Interviewer: Which surface does this minibinder cover on the Rho-binding antiterminator from Chitinophaga?

The target sequence is MNNSKITYTPIDCNYYDRLEAWATGQILCHIIFKSTPLQGDLSTYDGYIKNLFTINGEEFMELDNGRHLRLDQLVSVNGIALVQNQCKI

The starting binder is SAALRREFAAFAAELLAGLSVAEMDRVARQLVEARLIFDEQGVEAGMAAFPEPLRQRLREAIARSPLSPQAVFLLFIRIMQRQLRLNWRRRRQ

In silico complex, binder last:
């Protein structure tokens, strides 16, 4: 069962920008993600990032099949591994 | 288009600066909903889903811009969502 109380740590700003470029460019993405941050089985999806948005301080993507992923569920997109927040002020 | 980006960024910064967390969350949900409606029904339906003052600002920008209404709509959404993301990240420290 997913634990929605897991604190979200933002992903790297440059990684986010990369996702945004793929979304706006309508680039086919091979997405590997965990079902949850705690006990996630790995899943894959091949498709498009329809939207990127933030709700209550948590960052999400919507896939073209309607599924939403919190960005810390990502393992990699198009072979590029997720990078946790490394933005400096 | 650089001028339009600056206008939308200034609007977003001003609108969101005085909002509580709950109010920002409400705006964020409205943007997601409006984008979903846009994706399914087009720009006119998506704009109708916006409350004021968002809808009027978008209408004014469309009237002045050489860009298609669809491009202006998506740019507006992107700039607003970016400002929300920045404001939330700032609060998290």
């Amino acid at each position: 069962m997913n634990n929605s109380k897991i604190t979200y740590t933002p992903i790297d700003c440059n990684y986010y920008d990369r996702l945004e470029a793929w979304a706006t460019g309508q680039i086919l993405c091979h997405i590997i993600f965990k079902s949850t941050p705690l006990q996630g089985d790995l899943s894959t999806y091949d498709g498009y990032i329809k939207n990127l948005f933030t709700i209550n301080g948590e960052e999400f993507m919507e896939l073209d099949n309607g599924r939403h992923l919190r960005l810390d569920q990502l393992v990699s997109v198009n072979g590029i591994a997720l990078v946790q927040n490394q933005c400096k002020i | 288009s650089a001028a339009l980006r600056r206008e939308f960024a200034a609007f977003a910064a001003e609108l969101l600066a005085g909002l509580s967390v709950a109010e920002m969350d409400r705006v964020a949900r409205q943007l997601v909903e409006a984008r979903l409606i846009f994706d399914e029904q087009g720009v006119e339906a998506g704009m109708a889903a916006f409350p004021e003052p968002l809808r009027q600002r978008l209408r004014e920008a469309i009237a002045r811009s050489p860009l298609s209404p669809q491009a202006v709509f998506l740019l507006f959404i992107r700039i607003m969502q970016r400002q929300l993301r920045l404001n939330w990240r700032r609060r998290r420290q």

Designer: Two binder helices, the second and fifth, cover a target strand, the neighboring loops and an acidic stretch of helix. All structures and binding outcomes here come from computational prediction, not measurement. Each step is compared with the parent sequence, meaning the best design so far.

Interviewer: The binder's Trp88, in helix 5, rests against target Thr54, Asn56 and Gly57. What does Trp88Asn do?

Designer: Predicted affinity stays about level, and the parent keeps tryptophan. Asparagine still touches Thr54 and Gly57 and adds a hydrogen bond to the Gly57 backbone, which may offset losing the ring.

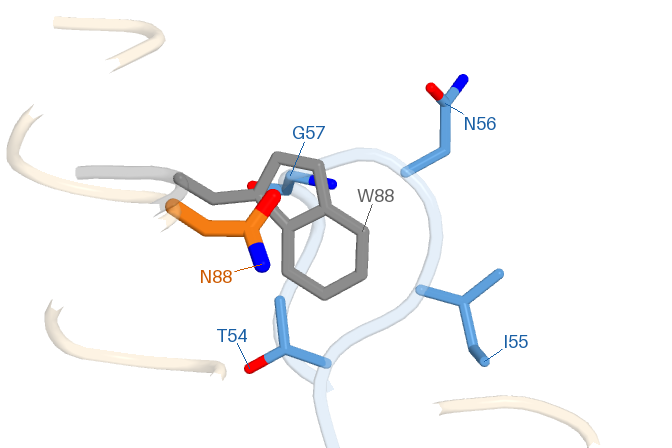
Trp88Asn near target Thr54, Asn56 and Gly57, with the old side chain gray, the new one orange and target residues blue. Throughout, dashed lines are the polar contacts of just the one model drawn; the text follows the consensus of the predictions, so the two can differ.

Interviewer: And Val32Glu, where helix 2 lies against target Phe53?

Designer: Predicted affinity decreases sharply, and no reliable bound arrangement emerges. A carboxylate probably pays heavily for shedding water beside that aromatic ring.

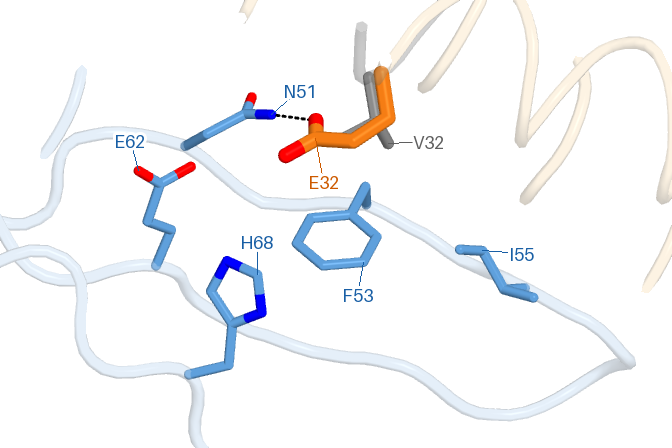
Val32Glu with target Phe53, Ile55 and Glu62.

Interviewer: Binder Arg92, late in helix 5, touches target Pro10 and hydrogen-bonds to the Tyr8 backbone. How does Arg92Glu fare?

Designer: It decreases predicted affinity. Glutamate finds no lasting contact, although binder Gln81 gains a hydrogen bond to the target's Thr54 backbone. The shorter, acidic side chain presumably cannot replace arginine as a donor.

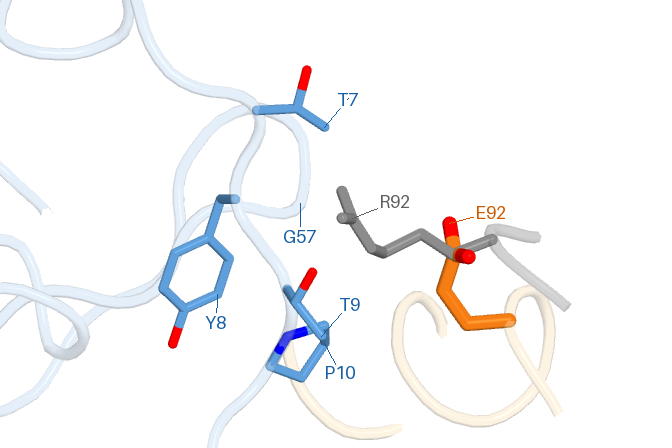
Arg92Glu with target Tyr8, Pro10 and Gly57.

Interviewer: What about Phe50Leu, at a binder loop position with no stable target contact?

Designer: Predicted affinity increases, so this becomes the parent sequence. Leucine makes no stable contact either, leaving the gain unexplained by the interface.

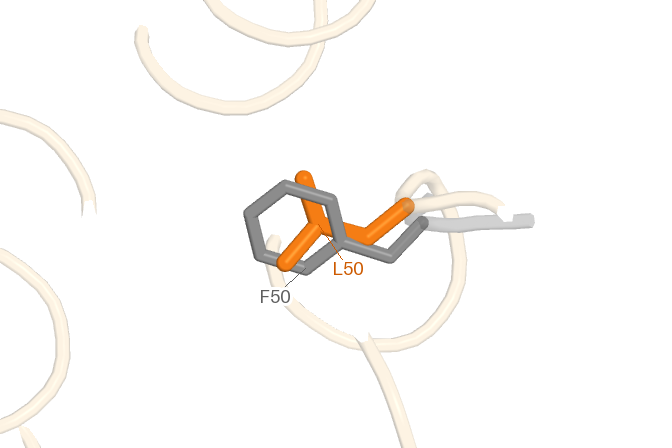
Phe50Leu, with no target residue near enough to draw.

Interviewer: Binder Leu86 sits in helix 5 without engaging the target. What happens with Leu86Asp?

Designer: The change increases predicted affinity and is carried forward. Aspartate has no target partner, but binder Arg82 gains a salt bridge to target Asp17, while binder Arg89 loses contact with target Cys13. The new charge may help orient those nearby arginines.

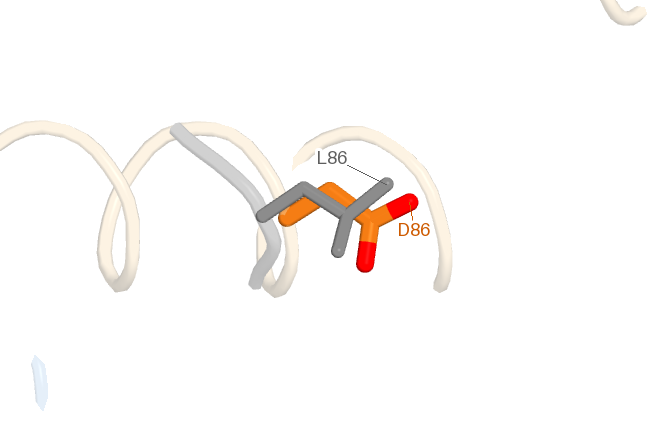
Leu86Asp, with no target residue within drawing range.

Interviewer: Ile79Ala alters another helix 5 residue lacking a regular target partner. Does it matter?

Designer: Predicted affinity is essentially unchanged, so isoleucine stays. Hydrogen bonds appear from binder Arg78 to target Thr24 and from binder Gln81 to target Asn51, showing that added contacts need not improve a design.

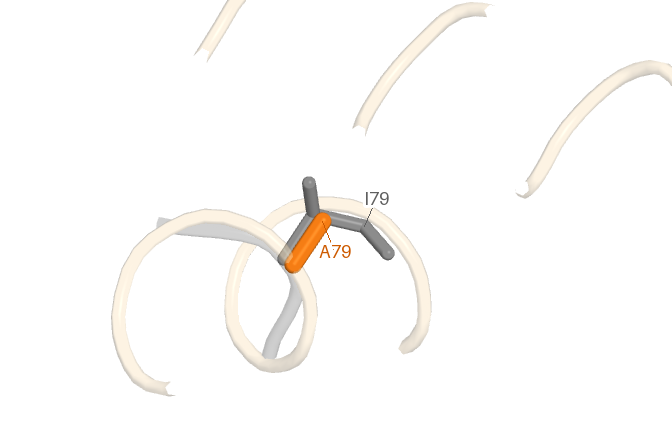
Ile79Ala, with no target residue close enough to show.

Interviewer: Binder Arg82 forms salt bridges with target Asp17 and Glu20, while binder Arg92 now meets target Pro10 and the Gly57 backbone. What comes of Arg82Asn+Arg92Asn?

Designer: A decrease in predicted affinity. Asn82 manages only a hydrogen bond to Glu20, and Asn92 disengages. Lost reach and charge probably matter, though this step cannot divide the cost between the changes.

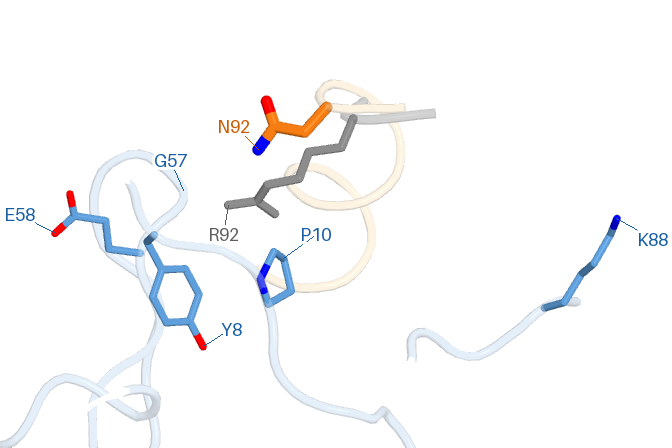
Arg92Asn with target Tyr8, Pro10 and Gly57.

Interviewer: In helix 2, Asp25 hydrogen-bonds to the backbone of target Asn56. What does Asp25Lys give?

Designer: Predicted affinity decreases greatly, even though lysine touches and hydrogen-bonds to Asn56, and binder Arg85 gains a salt bridge to target Asp17. Aspartate likely accepts a bond from the backbone amide, something the lysine side chain cannot do.

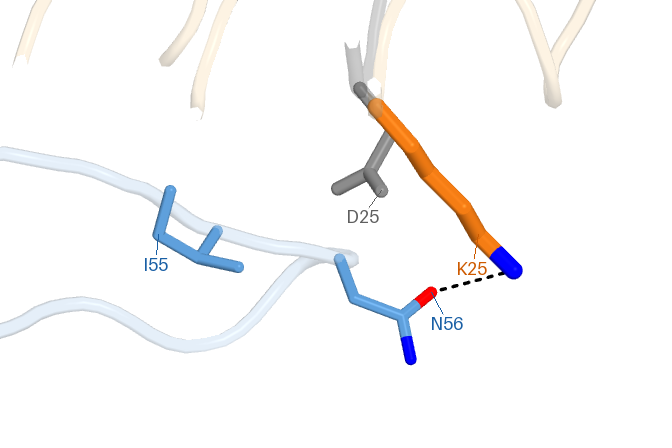
Asp25Lys with target Ile55 and Asn56.

Interviewer: Back at the valine against target Phe53, how does Val32Phe do?

Designer: There is a large decrease in predicted affinity. The new ring contacts target Phe53 and His68, but binder Arg92 comes off target Pro10. Extra bulk may shift the whole binder. Taken with the glutamate result, this suggests the site suits something both compact and nonpolar.

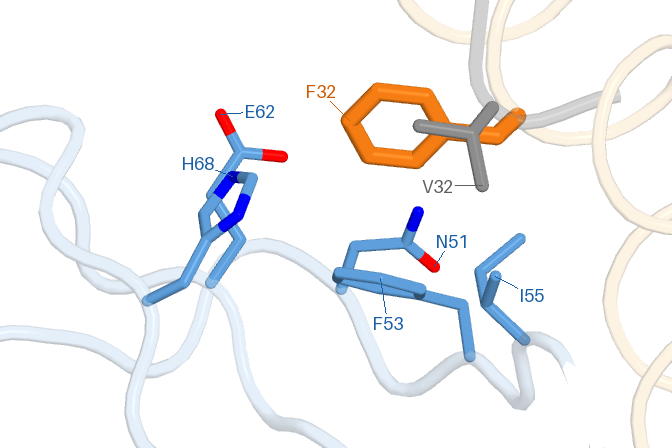
Val32Phe with target Phe53 and His68.

Interviewer: Gln81 in helix 5 only grazes target Asn51, Leu52 and Phe53. What about Gln81Arg?

Designer: Predicted affinity decreases steeply, and the binder can no longer be placed with confidence. There may be too little room beside the strand for a longer, charged residue, however light the original contact.

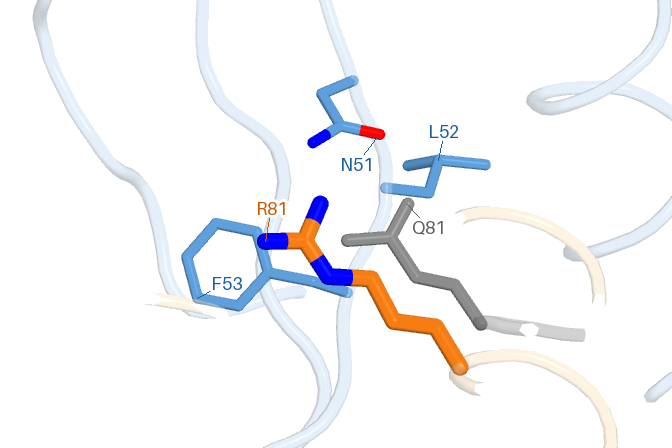
Gln81Arg with target Asn51, Leu52 and Phe53.

Interviewer: Arg82Tyr replaces the arginine paired with target Asp17 and Glu20. What follows?

Designer: That step decreases predicted affinity. Tyrosine leans on target Tyr16 and hydrogen-bonds to Asp17. Elsewhere, binder Asp25 settles against target Asn56, and binder Arg85 forms a salt bridge with target Glu59. These apparently fail to replace a positive charge beside the acidic pair.

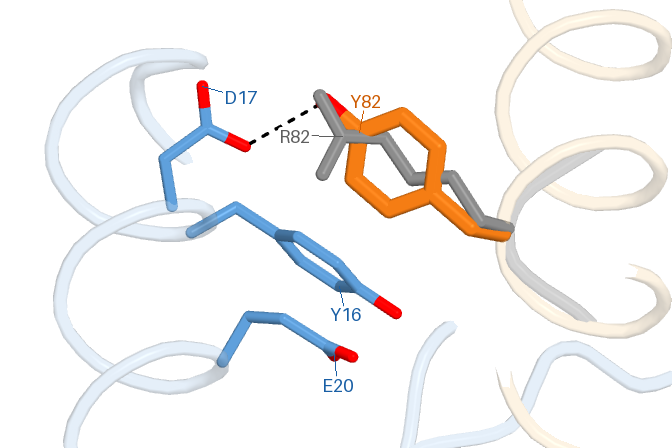
Arg82Tyr with target Tyr16, Asp17 and Glu20.

Interviewer: Neither Arg64 in helix 4 nor Arg90 in helix 5 holds a target contact. What is the effect of Arg64Glu+Arg90Met?

Designer: Predicted affinity increases, and both changes join the parent sequence. Glu64 has no target partner, and Met90 just brushes target Ile89. The contacts explain little, and neither change can be credited alone.

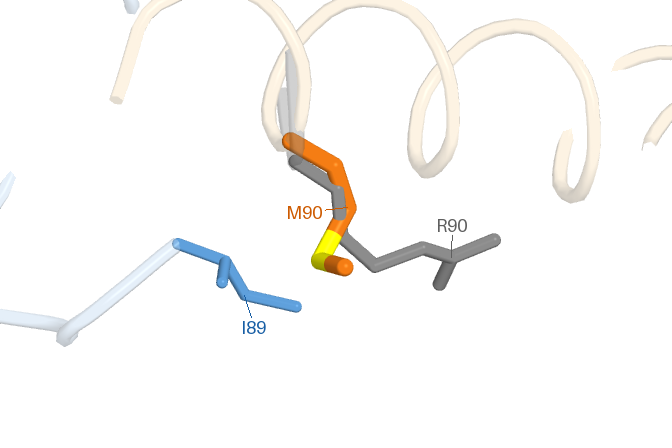
Arg90Met with target Ile89.

Interviewer: Arg35 in helix 2 lies against target Lys50 and bonds to its backbone. Binder Arg92 bonds to the target's Tyr8 and Gly57 backbones and touches Pro10. How about Arg35Leu+Arg92Thr?

Designer: Together they decrease predicted affinity markedly. Leu35 rests on target Asn51, Thr92 holds nothing, and binder Asp39 now touches Lys50. Losing backbone hydrogen bonds at both sites is a plausible cause, though their shares are unknown.

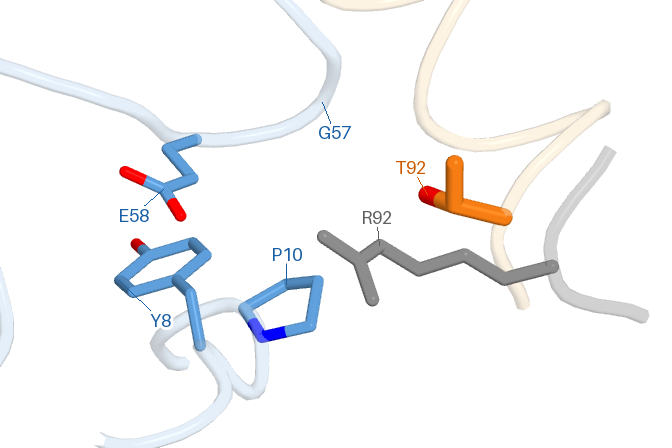
Arg92Thr with target Tyr8, Pro10 and Gly57.

Interviewer: And Arg92Trp alone, starting from those same contacts with target Tyr8, Pro10 and Gly57?

Designer: Predicted affinity decreases strongly. Tryptophan makes no persistent contact, although binder Asp25 gains packing with target Asn56, and binder Arg89 with target Cys13. Size alone seems insufficient: every replacement tried here lacks arginine's flexible reach and multiple donors.

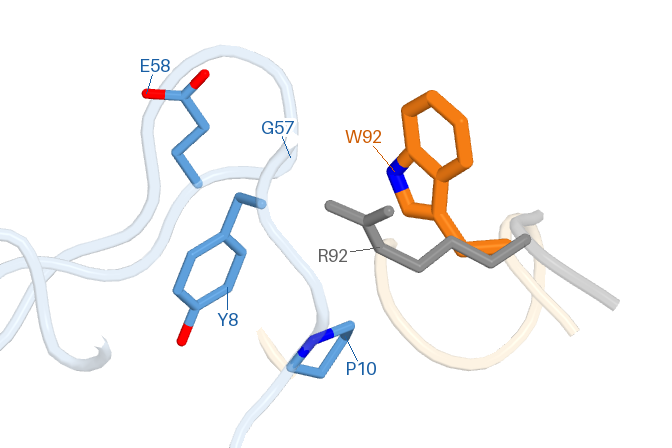
Arg92Trp with target Tyr8, Pro10 and Gly57.

Interviewer: What does Asp25Leu do at the position bonded to the target's Asn56 backbone?

Designer: It brings a large decrease in predicted affinity, with no dependable binding geometry. Leucine is similar in size to aspartate but has no side-chain acceptor, which supports the inference from lysine.

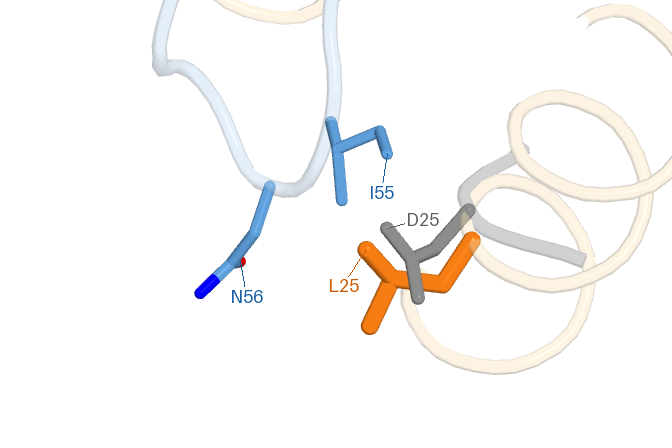
Asp25Leu with target Ile55 and Asn56.

Interviewer: Ala2 in helix 1 has no target partner, and Ala28 in helix 2 lightly touches target Thr54 and Ile55. Where does Ala2Glu+Ala28Gly land?

Designer: About level in predicted affinity, so neither change is kept. Glu2 remains unengaged and Gly28 keeps the same glancing contacts, suggesting that little depends on these methyl groups.

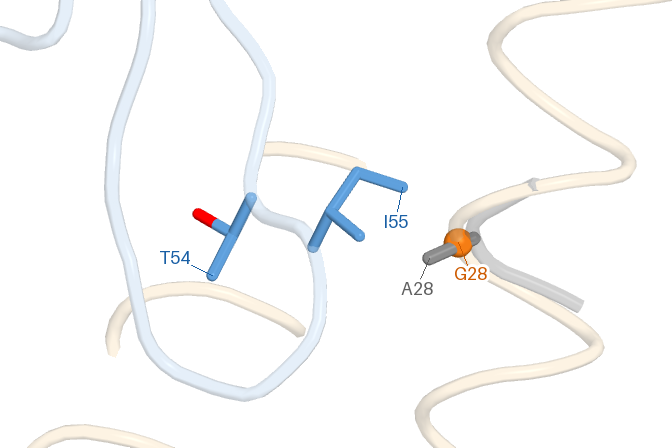
Ala28Gly with target Thr54 and Ile55.

Interviewer: Arg78 in helix 5 lies across target Glu20 and Thr24. What happens with Arg78Leu?

Designer: Predicted affinity decreases. Leucine covers the same residues, and binder Arg85 gains a salt bridge to target Asp17, but binder Arg82 loses its own. Binder Gln93 also loses its bond to the target's Lys88 backbone. Arginine may help organize the polar network over this acidic patch.

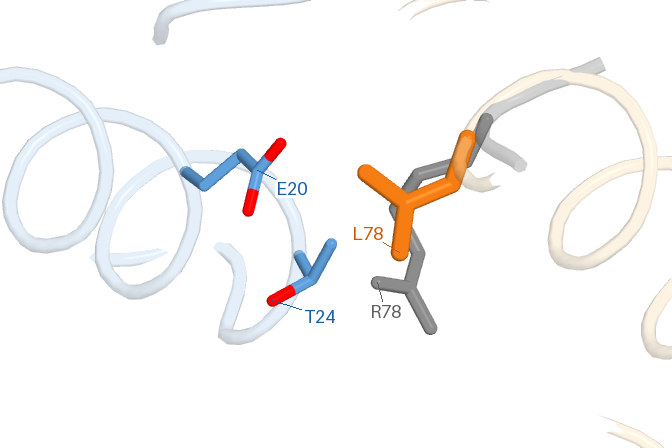
Arg78Leu with target Glu20 and Thr24.

Interviewer: Glu40Arg+Leu54Phe alters helices 2 and 4, at positions without lasting target contacts. What is the result?

Designer: The pair decreases predicted affinity. Neither new residue engages the target, so the contacts offer no explanation.

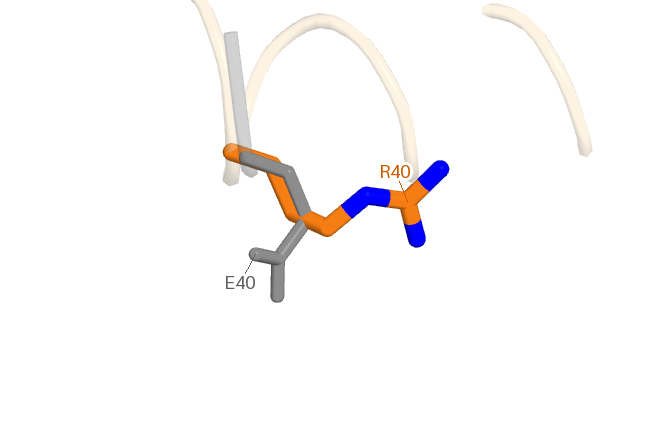
Glu40Arg, with no target residue near enough to appear.

Interviewer: With binder Arg78 against target Glu20 and Thr24, and the binder's terminal Gln93 bonded to the target's Lys88 backbone, how does Arg78Lys+Gln93Glu fare?

Designer: Predicted affinity decreases here. Lys78 touches Glu20 and hydrogen-bonds to Thr24, and binder Arg85 gains a salt bridge to target Asp17, but Glu93 lets go. Lysine may be an imperfect substitute, the lost terminal bond may matter, or both.

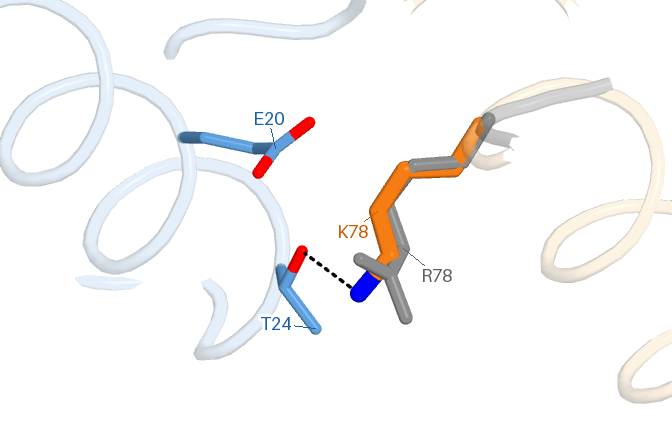
Arg78Lys with target Glu20 and Thr24.

Interviewer: Which design comes out best overall?

Designer: The one carrying Phe50Leu+Arg64Glu+Leu86Asp+Arg90Met, with a large increase in predicted affinity over the start and a confidently modelled interface.

Its sequence is SAALRREFAAFAAELLAGLSVAEMDRVARQLVEARLIFDEQGVEAGMAALPEPLRQRLREAIAESPLSPQAVFLLFIRIMQRQLRDNWRMRRQ

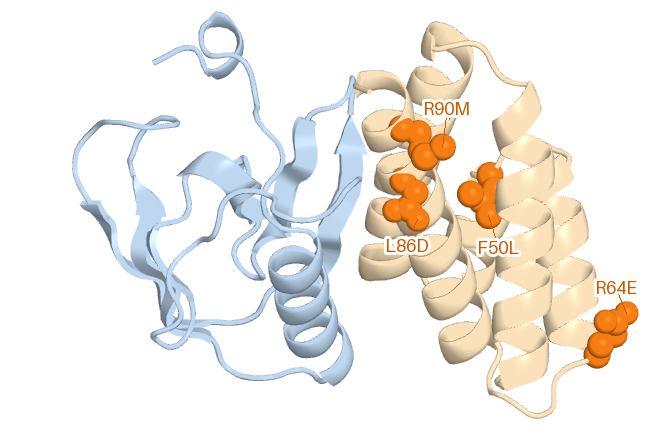
The final complex, with the target pale blue, the binder pale orange and side chains that differ from the start as orange spheres.

Interviewer: What does this target want from a binder?

Designer: On binder helix 2, the predictions favor a hydrogen-bond acceptor, Asp25, for the target's Asn56 backbone, and a compact nonpolar residue, Val32, against target Phe53. In the best design, binder Arg29 also covers target Ile55, while binder Arg35 and Asp39 hold target Lys50.

On helix 5, they favor Arg78 and Arg82 at the target's acidic patch around Asp17 and Glu20, and Arg92 reaching the target's Tyr8 and Gly57 backbones. Binder Arg85 and Arg89 meet target Glu59, though no step tests them, and position 88 tolerates either tryptophan or asparagine.

They argue against lysine or leucine at binder position 25, negative charge or bulk at 32, arginine at 81, and replacing the arginines at 78, 82 and 92. What they favor is preserving that interface while varying the residues around it, since every gain comes from positions that originally lack a stable target contact, although changes at such positions can also be neutral or harmful.